Antibody Fv variants against S-protein homolog 6

Target, S-protein homolog 6 from Arabidopsis thaliana: LQHDGKVFPMKGPLTRVVIYNDNDYLLGVHCKSRDDDHGFHILQKGGLYGWMFYVNFMNSTLYFCGFSQEQVKKGVFDIYKAVRDSSRCRNCTWEAKEDGIYGYGEIPKKNPLFYKWLM

Starting Fv, with heavy (HC) and light (LC) chains each numbered sequentially: VH: QVQLVQSGAEVKKPGASVKVSCKASGYTFTSYTINWMRQAPGQGLEWMGWIYIPINKPTYADKFQGRVTFTLDTSISTAYMELSRLRSDDTAVYYCARLYLLRFADDDEEDIWGQGTLVTVSS VL: DVVMTQSPLSLPVTLGQPASISCRSSQSLLLSDRYNLLHWYLQKPGQSPQLLIYLASNRASGVPDRFSGSGSGTDFTLKISRVEAEDVGVYYCMQSLQLPYTFGQGTKLEIK

Backbone model:
């Protein structure tokens, strides 16, 4: 189940999530939480889309995003999940590459490939 | 308190290169982009590209691809723009800016612009 | 590239009177049927540009409420309800829907 991704009035850290398209094709991105729908965005190579929110220590914040190329779905993935991500990044970058989605943050992982495309 | 401070004016000959610095203070430099714009005398604004600092990824407008390079020195919170093979029509004020980067409304509605750097290219 | 066309390019206005600036884009700037990725800037004489209006209609922090933005899709308007001396400068619209980001040609507002 998805938790509310917005926390009011928040005292936790401000978190930024950015999706960056490093593919040579236009990448469709549609991100949602329980109470927020960010709408559909198309990213050119080198384009990005991001948002900010506060993470409450009591709540599991979840944003999930659908990805597409020319209306063909490439997958739906958890792009911010507080239980996984709150300890690794406050500026959370997701780089979409040919083989999948790489995640970066202040606490780097040895293997930054979090998701492979489902196609 | 939040500001971008650019290097001083430059006079260059055609064919030379120029490197403009842009030093950030008052915010977490490594969490944002730096955009570069220019404005020829009496003309409008032209976007040259940006660098997404967290992963050191520059993006250049096609017009400048091959002549412009964006680089960083994160230890001093500074971005650089280098433009090569200068021509007289490269004479302009060059700006760095942290633009409103997110495409939907949130609380981060500020733009931060440097003061501009005049680059004059003359023979 | 998205072409941004402003009108008028020169706008002499009597102090205290309203002013209106039009911006038209070569393609819709409406994202997801919700967000117009159109922004207004003012460049006062000798200064860097400053953000006035973001996402077509939202005033940036510190911008007086005499400034308002409206419009959707391809047609946008910036209005100043009562022009003051400090409003002199060049106004630009800018689109951030797609790369390269592009600006209108500018509208020079002057007190006549």
């Amino acid at each position: 189940l998805q938790h509310d991704g917005k926390v009011f009035p928040m005292k936790g850290p401000l978190t930024r999530v950015v999706i960056y398209n490093d593919n040579d094709y236009l990448l469709g991105v549609h991100c949602k939480s329980r109470d927020d729908d960010h709408g559909f965005h198309i990213l050119q190579k080198g384009g990005l889309y991001g948002w900010m929110f506060y993470v409450n220590f009591m709540n599991s914040t979840l944003y999930f995003c659908g990805f597409s190329q020319e209306q063909v779905k490439k997958g739906v993935f958890d792009i911010y999940k507080a239980v996984r991500d709150s300890s690794r990044c406050r500026n959370c970058t997701w780089e979409a590459k040919e083989d999948g989605i790489y995640g970066y943050g202040e606490i780097p992982k040895k293997n930054p490939l979090f998701y492979k495309w489902l196609m | 308190q939040v500001q971008l401070v650019q290097s001083g004016a430059e006079v260059k000959k055609p064919g030379a290169s120029v490197k403009v610095s842009c030093k950030a203070s008052g915010y977490t430099f490594t969490s944002y982009t730096i955009n570069w714009m220019r404005q020829a005398p009496g003309q409008g604004l032209e976007w040259m590209g940006w660098i997404y600092i967290p992963i050191n990824k520059p993006t250049y407008a096609d017009k400048f691809q091959g002549r412009v390079t964006f680089t960083l020195d994160t230890s001093i919170s500074t971005a650089y723009m280098e433009l090569s093979r200068l021509r007289s029509d490269d004479t302009a004020v060059y700006y760095c800016a942290r633009l409103y980067l997110l495409r939907f409304a949130d609380d981060d509605e500020e733009d931060i612009w440097g003061q501009g750097t005049l680059v004059t290219v003359s023979s | 590239d998205v072409v941004m066309t402003q009108s008028p390019l020169s706008l002499p206005v009597t102090l205290g009177q309203p002013a209106s600036i039009s911006c038209r884009s070569s393609q819709s700037l409406l994202l997801s049927d919700r967000y117009n990725l159109l922004h207004w800037y003012l460049q006062k004489p000798g200064q860097s540009p400053q953000l006035l209006i973001y996402l077509a209609s939202n005033r940036a922090s510190g911008v007086p409420d005499r400034f308002s933005g409206s419009g959707s899709g391809t047609d946008f308007t910036l209005k100043i309800s009562r022009v003051e001396a400090e409003d002199v400068g060049v106004y630009y619209c800018m689109q951030s829907l797609q790369l390269p980001y592009t600006f209108g040609q500018g509208t020079k507002l002057e007190i006549k």

All structures and changes in binding were computed, and none was measured.

Round 1 tried LC S32G, and the variant seemed in the prediction to bind about as strongly as its parent, the starting design. The serine had rested against target G39 and hydrogen-bonded to the F40 backbone, whereas glycine only grazed F40. New packing by HC L101 and L102 may have compensated. The parent was kept.

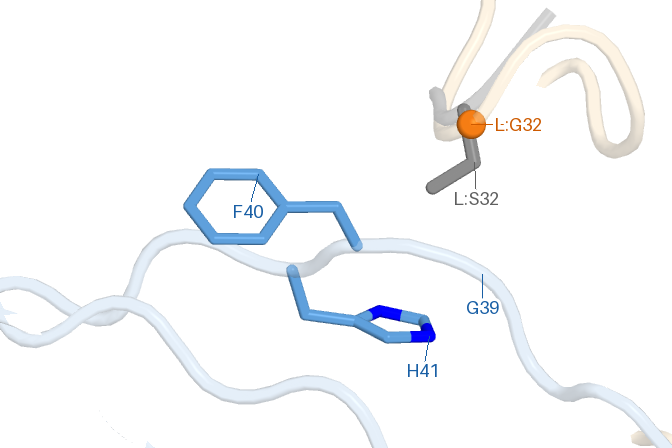
LC S32G near target G39, F40 and H41, with the old side chain gray, the new one orange and target residues blue. Dashes in these pictures mark polar contacts in a single prediction; the discussion ignores those that don't recur across predictions.

Round 2 flagged HC S31Y/L102P with LC Q98F as far looser than the parent in predicted binding. All three original residues had touched the target only lightly. Proline may have distorted CDR-H3, but the variant could not be placed reliably, and no single mutation could be blamed.

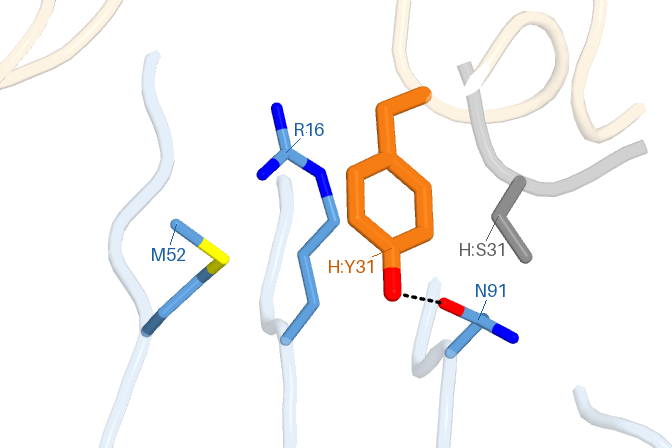
HC S31Y with target R16, M52 and N91.

Once HC F104N was introduced in round 3, the modelled interaction weakened sharply. The phenylalanine had lain against target Y49, and with asparagine no dependable binding mode emerged. This suggested that CDR-H3 needed a large nonpolar surface here, which a small amide could not supply.

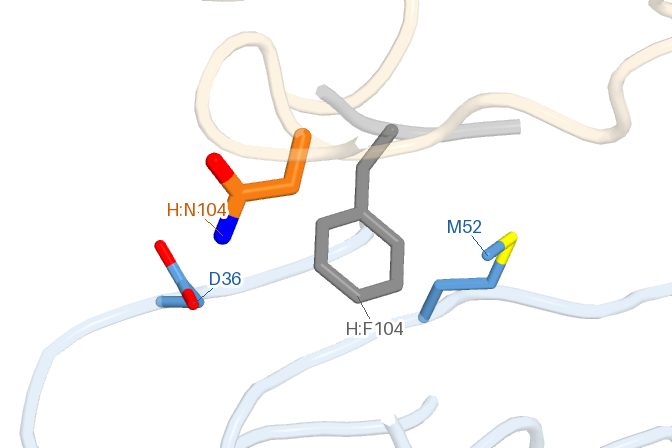
HC F104N with target D36 and M52, the parent overlaid on the new pose.

In round 4, our model suggested that HC R103F/F104I with LC S96N severely hindered recognition. HC R103 had skimmed the target around Y49, and LC S96 had made no lasting contact. Losing the HC F104 ring was a plausible cause, though the complex was too uncertain to confirm it.

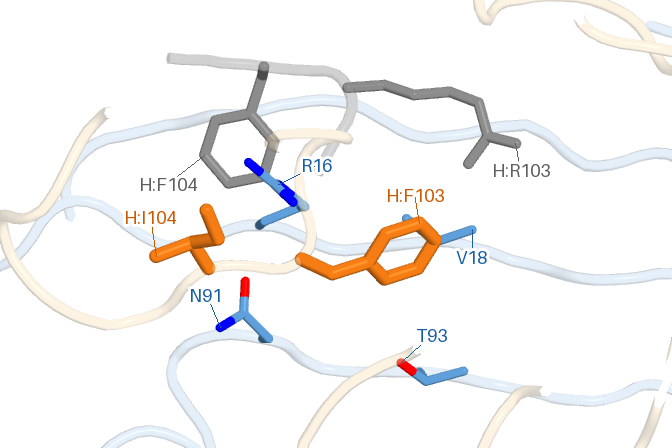
HC R103F/F104I with target R16, V18, N91 and T93, the parent overlaid on the new pose.

With HC S31N/L101Q and LC R34T in round 5, the predicted complex seemed far more loosely bound. Of the original residues, only LC R34 had made a firm contact, a hydrogen bond to the target D37 backbone. The variant had no trustworthy structure, leaving the drop unexplained.

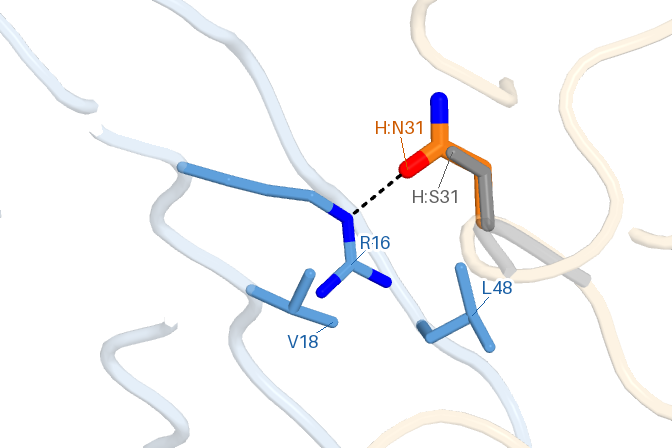
HC S31N with target R16, V18 and L48, the parent overlaid on the new pose.

In round 6, HC Y52F/L101S/R103F was expected to lower affinity greatly. HC Y52 in CDR-H2 had sat among target V18, Y20, L48 and T93, hydrogen-bonding to T93. Removing its hydroxyl may have mattered, but the pose was uncertain and the CDR-H3 mutations could also have been responsible.

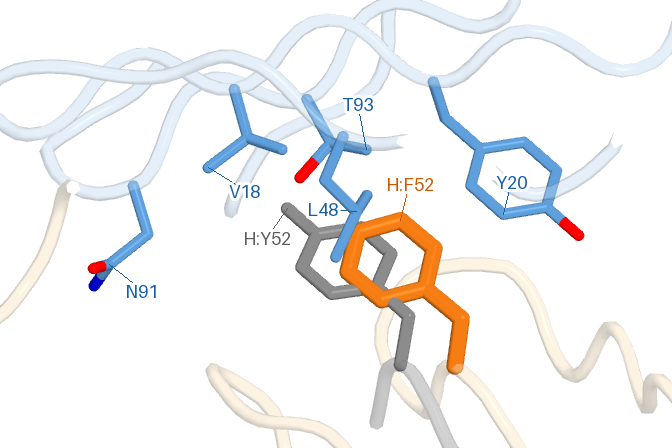
HC Y52F with target V18, Y20, L48 and T93.

The LC R34G variant of round 7 was predicted to bind more strongly, and it became the parent. The hydrogen bond to the target D37 backbone disappeared, as did the packing of LC S32 against target G39, so contacts did not explain the gain. Glycine may have let CDR-L1 adopt a more relaxed shape.

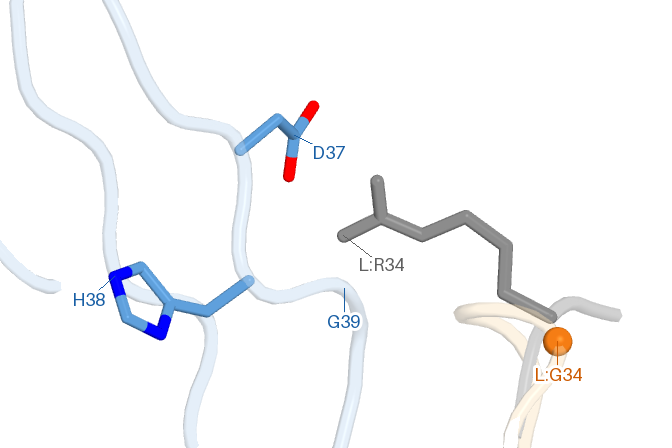
LC R34G with target D37, H38 and G39.

Round 8 flagged HC S31Y with LC S32G/L99F as tighter in the prediction, and all three were carried forward. HC Y31 stayed against target N91 while adding a hydrogen bond to E106 and another, through its backbone, to R16. LC F99 in CDR-L3 kept its backbone bond to target Q44 and spread over Q44, G46 and G47, where glycines leave room for a flat ring. LC G32 lost the bond to target F40, so the aromatics were the likelier contributors, though neither was isolated here.

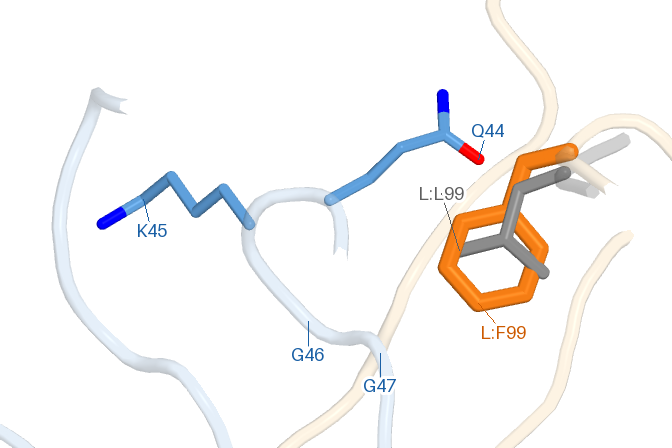
LC L99F with target Q44, K45, G46 and G47.

Once HC K57H was made in round 9, the computed interaction became much weaker. The lysine had lain along target Y20 and formed salt bridges with D22 and E95. Histidine, shorter and mostly neutral, probably could not bridge those acids, and the variant found no reliable pose.

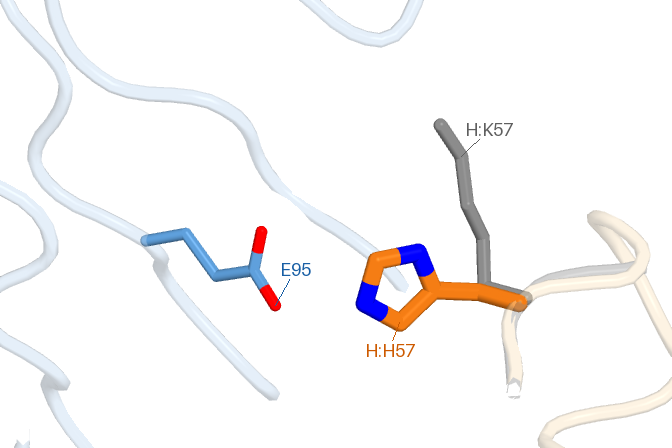
HC K57H with target E95, the parent overlaid on the new pose.

For round 10, our model suggested that HC Y31L/I55V/F104Y hindered recognition. Leucine kept the contact with target N91 but lost the bonds to R16 and E106. Valine still met target Y20 and E95 but no longer reached T93 or Y104. The new HC tyrosine exchanged packing against target M52 for a backbone bond to it and contact with H38 and W51. The losses apparently outweighed these and other gains.

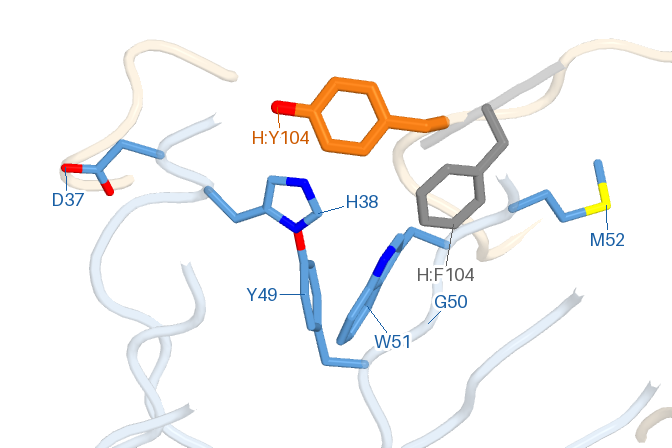
HC F104Y with target H38, W51 and M52.

With HC P58A/L102K/R103V in round 11, the modelled complex seemed more tightly bound, and this variant became the parent. The pose shifted, and where HC R103 had only brushed the target, valine settled against V18, G50 and W51. LC D33 also came up against target H41. HC A58 made no stable contact and HC K102 only faint ones. A compact nonpolar residue on these hydrophobic strands was the likeliest explanation, although it was not tested alone.

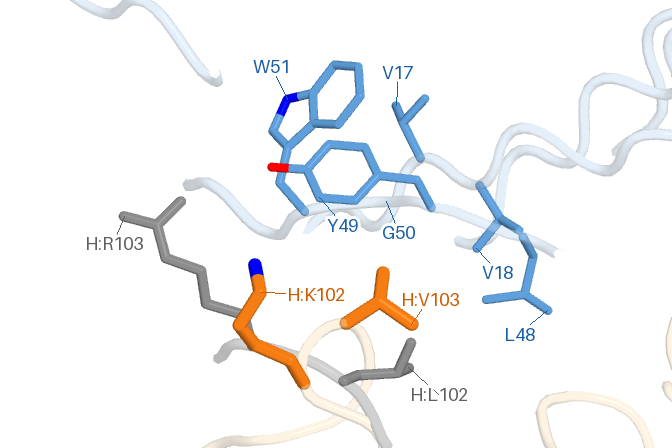
HC L102K/R103V with target V18, Y49, G50 and W51, the parent overlaid on the new pose.

In round 12, HC Y32W was expected to leave affinity intact, and it was not retained. Either ring only grazed target R16, so the extra bulk apparently added little. Elsewhere, HC W50 and V103 gained hydrogen bonds to the target backbone, while HC Y31 lost its bond to target E106.

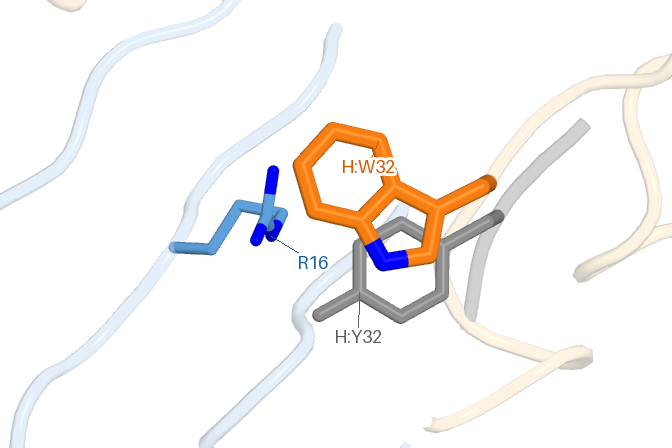
HC Y32W with target R16.

Round 13 combined HC K102P/F104L with LC G32S, and predicted binding was probably weaker than the parent's. HC F104 had rested on target R16 and V18, whereas leucine met V18 and L48 and bonded to R16 through its backbone. Proline made no lasting contact, and serine regained the bond to target F40. HC V103 traded its packing against target V18, G50 and W51 for Y49 and a backbone bond to G50, possibly a poorer fit.

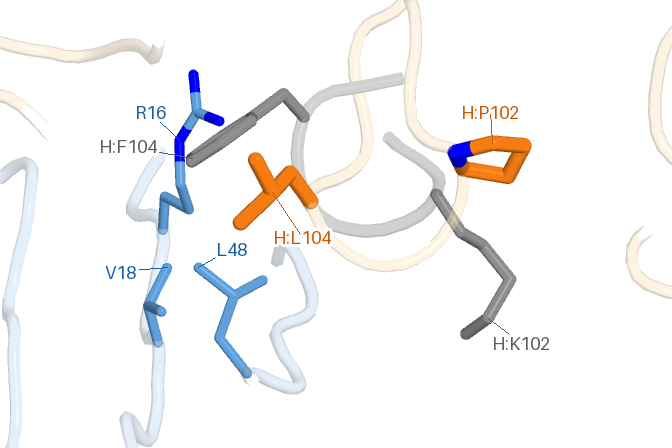
HC K102P/F104L with target R16, V18 and L48, the parent overlaid on the new pose.

Round 14 flagged HC Y31D with LC L31D/G32S as about equal in predicted binding, so the parent stayed. HC D31 hydrogen-bonded to target R16 and N91 but put a negative charge beside E106, the tyrosine's former partner. LC D31 had no steady partner, while LC S32 bonded to target F40 and H41. The new bonds and the repulsion may have cancelled.

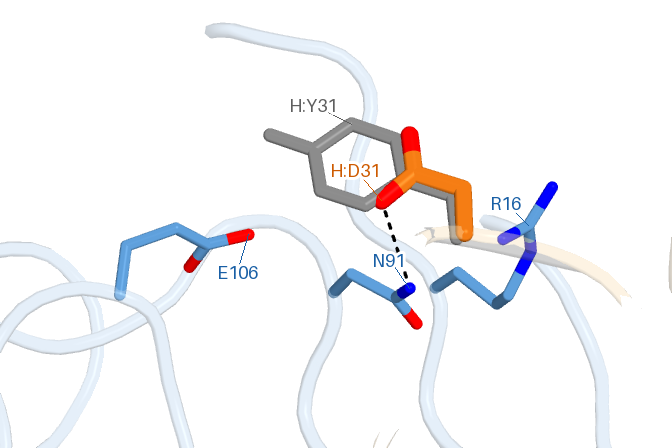
HC Y31D with target R16, N91 and E106.

Once LC L31D/G32S/D33S was introduced in round 15, the modelled interaction persisted at about the same strength, and the parent was kept. Both serines hydrogen-bonded to the target F40 backbone, but the contacts of LC L31 and D33 with target H41 were lost. CDR-L1 appeared to have swapped one modest hold for another.

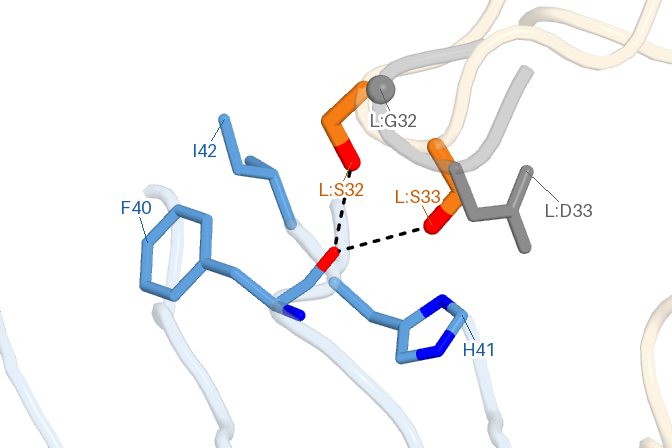
LC G32S/D33S with target F40, H41 and I42, the parent overlaid on the new pose.

In round 16, our model suggested that HC P54H/I55Q with LC L31Q greatly impaired recognition. HC I55 had nestled among target Y20, T93, E95 and Y104, while the other two residues had made only glancing contact. No credible pose emerged. Losing the hydrophobic isoleucine, or the proline's constraint on CDR-H2, could have been the cause.

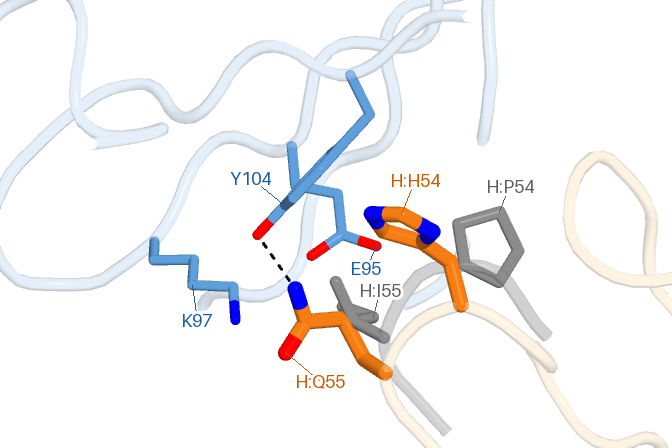
HC P54H/I55Q with target E95, K97 and Y104, the parent overlaid on the new pose.

With LC F99S in round 17, the computed complex seemed more loosely bound. Serine preserved the backbone hydrogen bond to target Q44 but gave up the packing across Q44, G46 and G47. This single mutation supported a role for the ring itself.

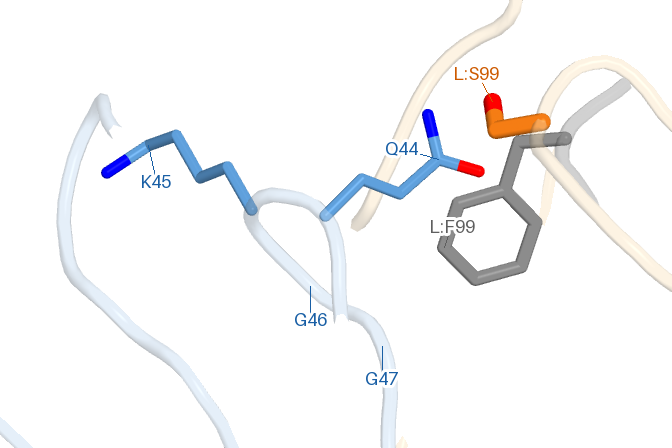
LC F99S with target Q44, K45, G46 and G47.

In round 18, HC T59W was expected to lower affinity. Threonine had lightly touched target Y20 and G46, whereas tryptophan bonded to the K45 backbone. HC D107 gained a salt bridge to target R16, but LC F99 lost its bond to target Q44, and HC V103 came off target V18 and W51. The bulky indole may have displaced better contacts.

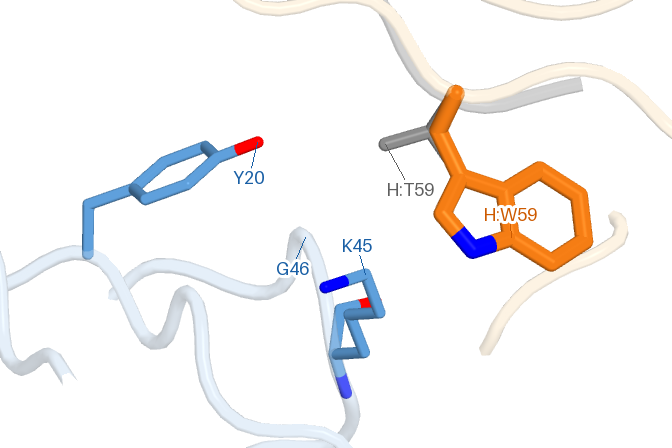
HC T59W with target Y20, K45 and G46.

The best design overall came from round 11 and was predicted to bind far better than the start. It carried HC S31Y/P58A/L102K/R103V and LC S32G/R34G/L99F.

Final sequence: VH: QVQLVQSGAEVKKPGASVKVSCKASGYTFTYYTINWMRQAPGQGLEWMGWIYIPINKATYADKFQGRVTFTLDTSISTAYMELSRLRSDDTAVYYCARLYLKVFADDDEEDIWGQGTLVTVSS VL: DVVMTQSPLSLPVTLGQPASISCRSSQSLLLGDGYNLLHWYLQKPGQSPQLLIYLASNRASGVPDRFSGSGSGTDFTLKISRVEAEDVGVYYCMQSLQFPYTFGQGTKLEIK

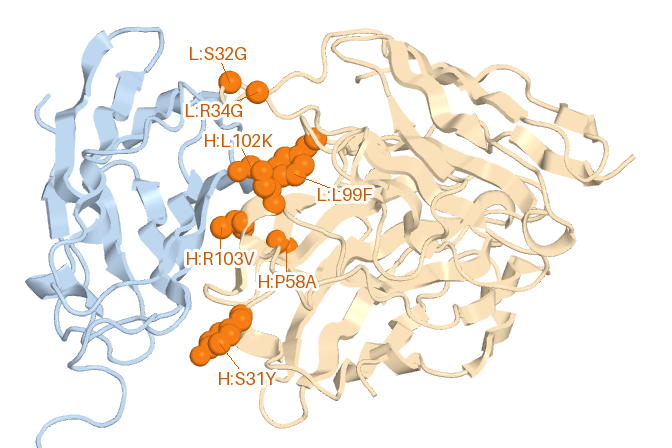
The whole final complex, with the target pale blue, the binder pale orange and side chains that differ from the start as orange spheres.

The predictions favored a binder that covered the target's strands with nonpolar side chains and paired the nearby charges. In CDR-H2, that meant HC W50 and Y52 against target L48, hydrophobic HC I55 between target Y20 and Y104, and a long, positive HC K57 reaching target D22 and E95. In CDR-H3, the best design placed compact HC V103 on target V18, G50 and W51, aromatic HC F104 on target R16 and V18, and acidic HC D106 in a salt bridge with target R16.

A ring at LC 99 was favored over target Q44, G46 and G47. HC 31 appeared to suit a hydrogen-bonding side chain such as tyrosine. CDR-L1 tolerated several small or acidic residues, and glycine was preferred to arginine at LC 34. The predictions argued against histidine at HC 57, tryptophan at HC 59, and small polar residues at HC 104 or LC 99. Proline at HC 102 and replacements of HC Y52 or I55 also fared poorly, though they were tried only alongside other mutations.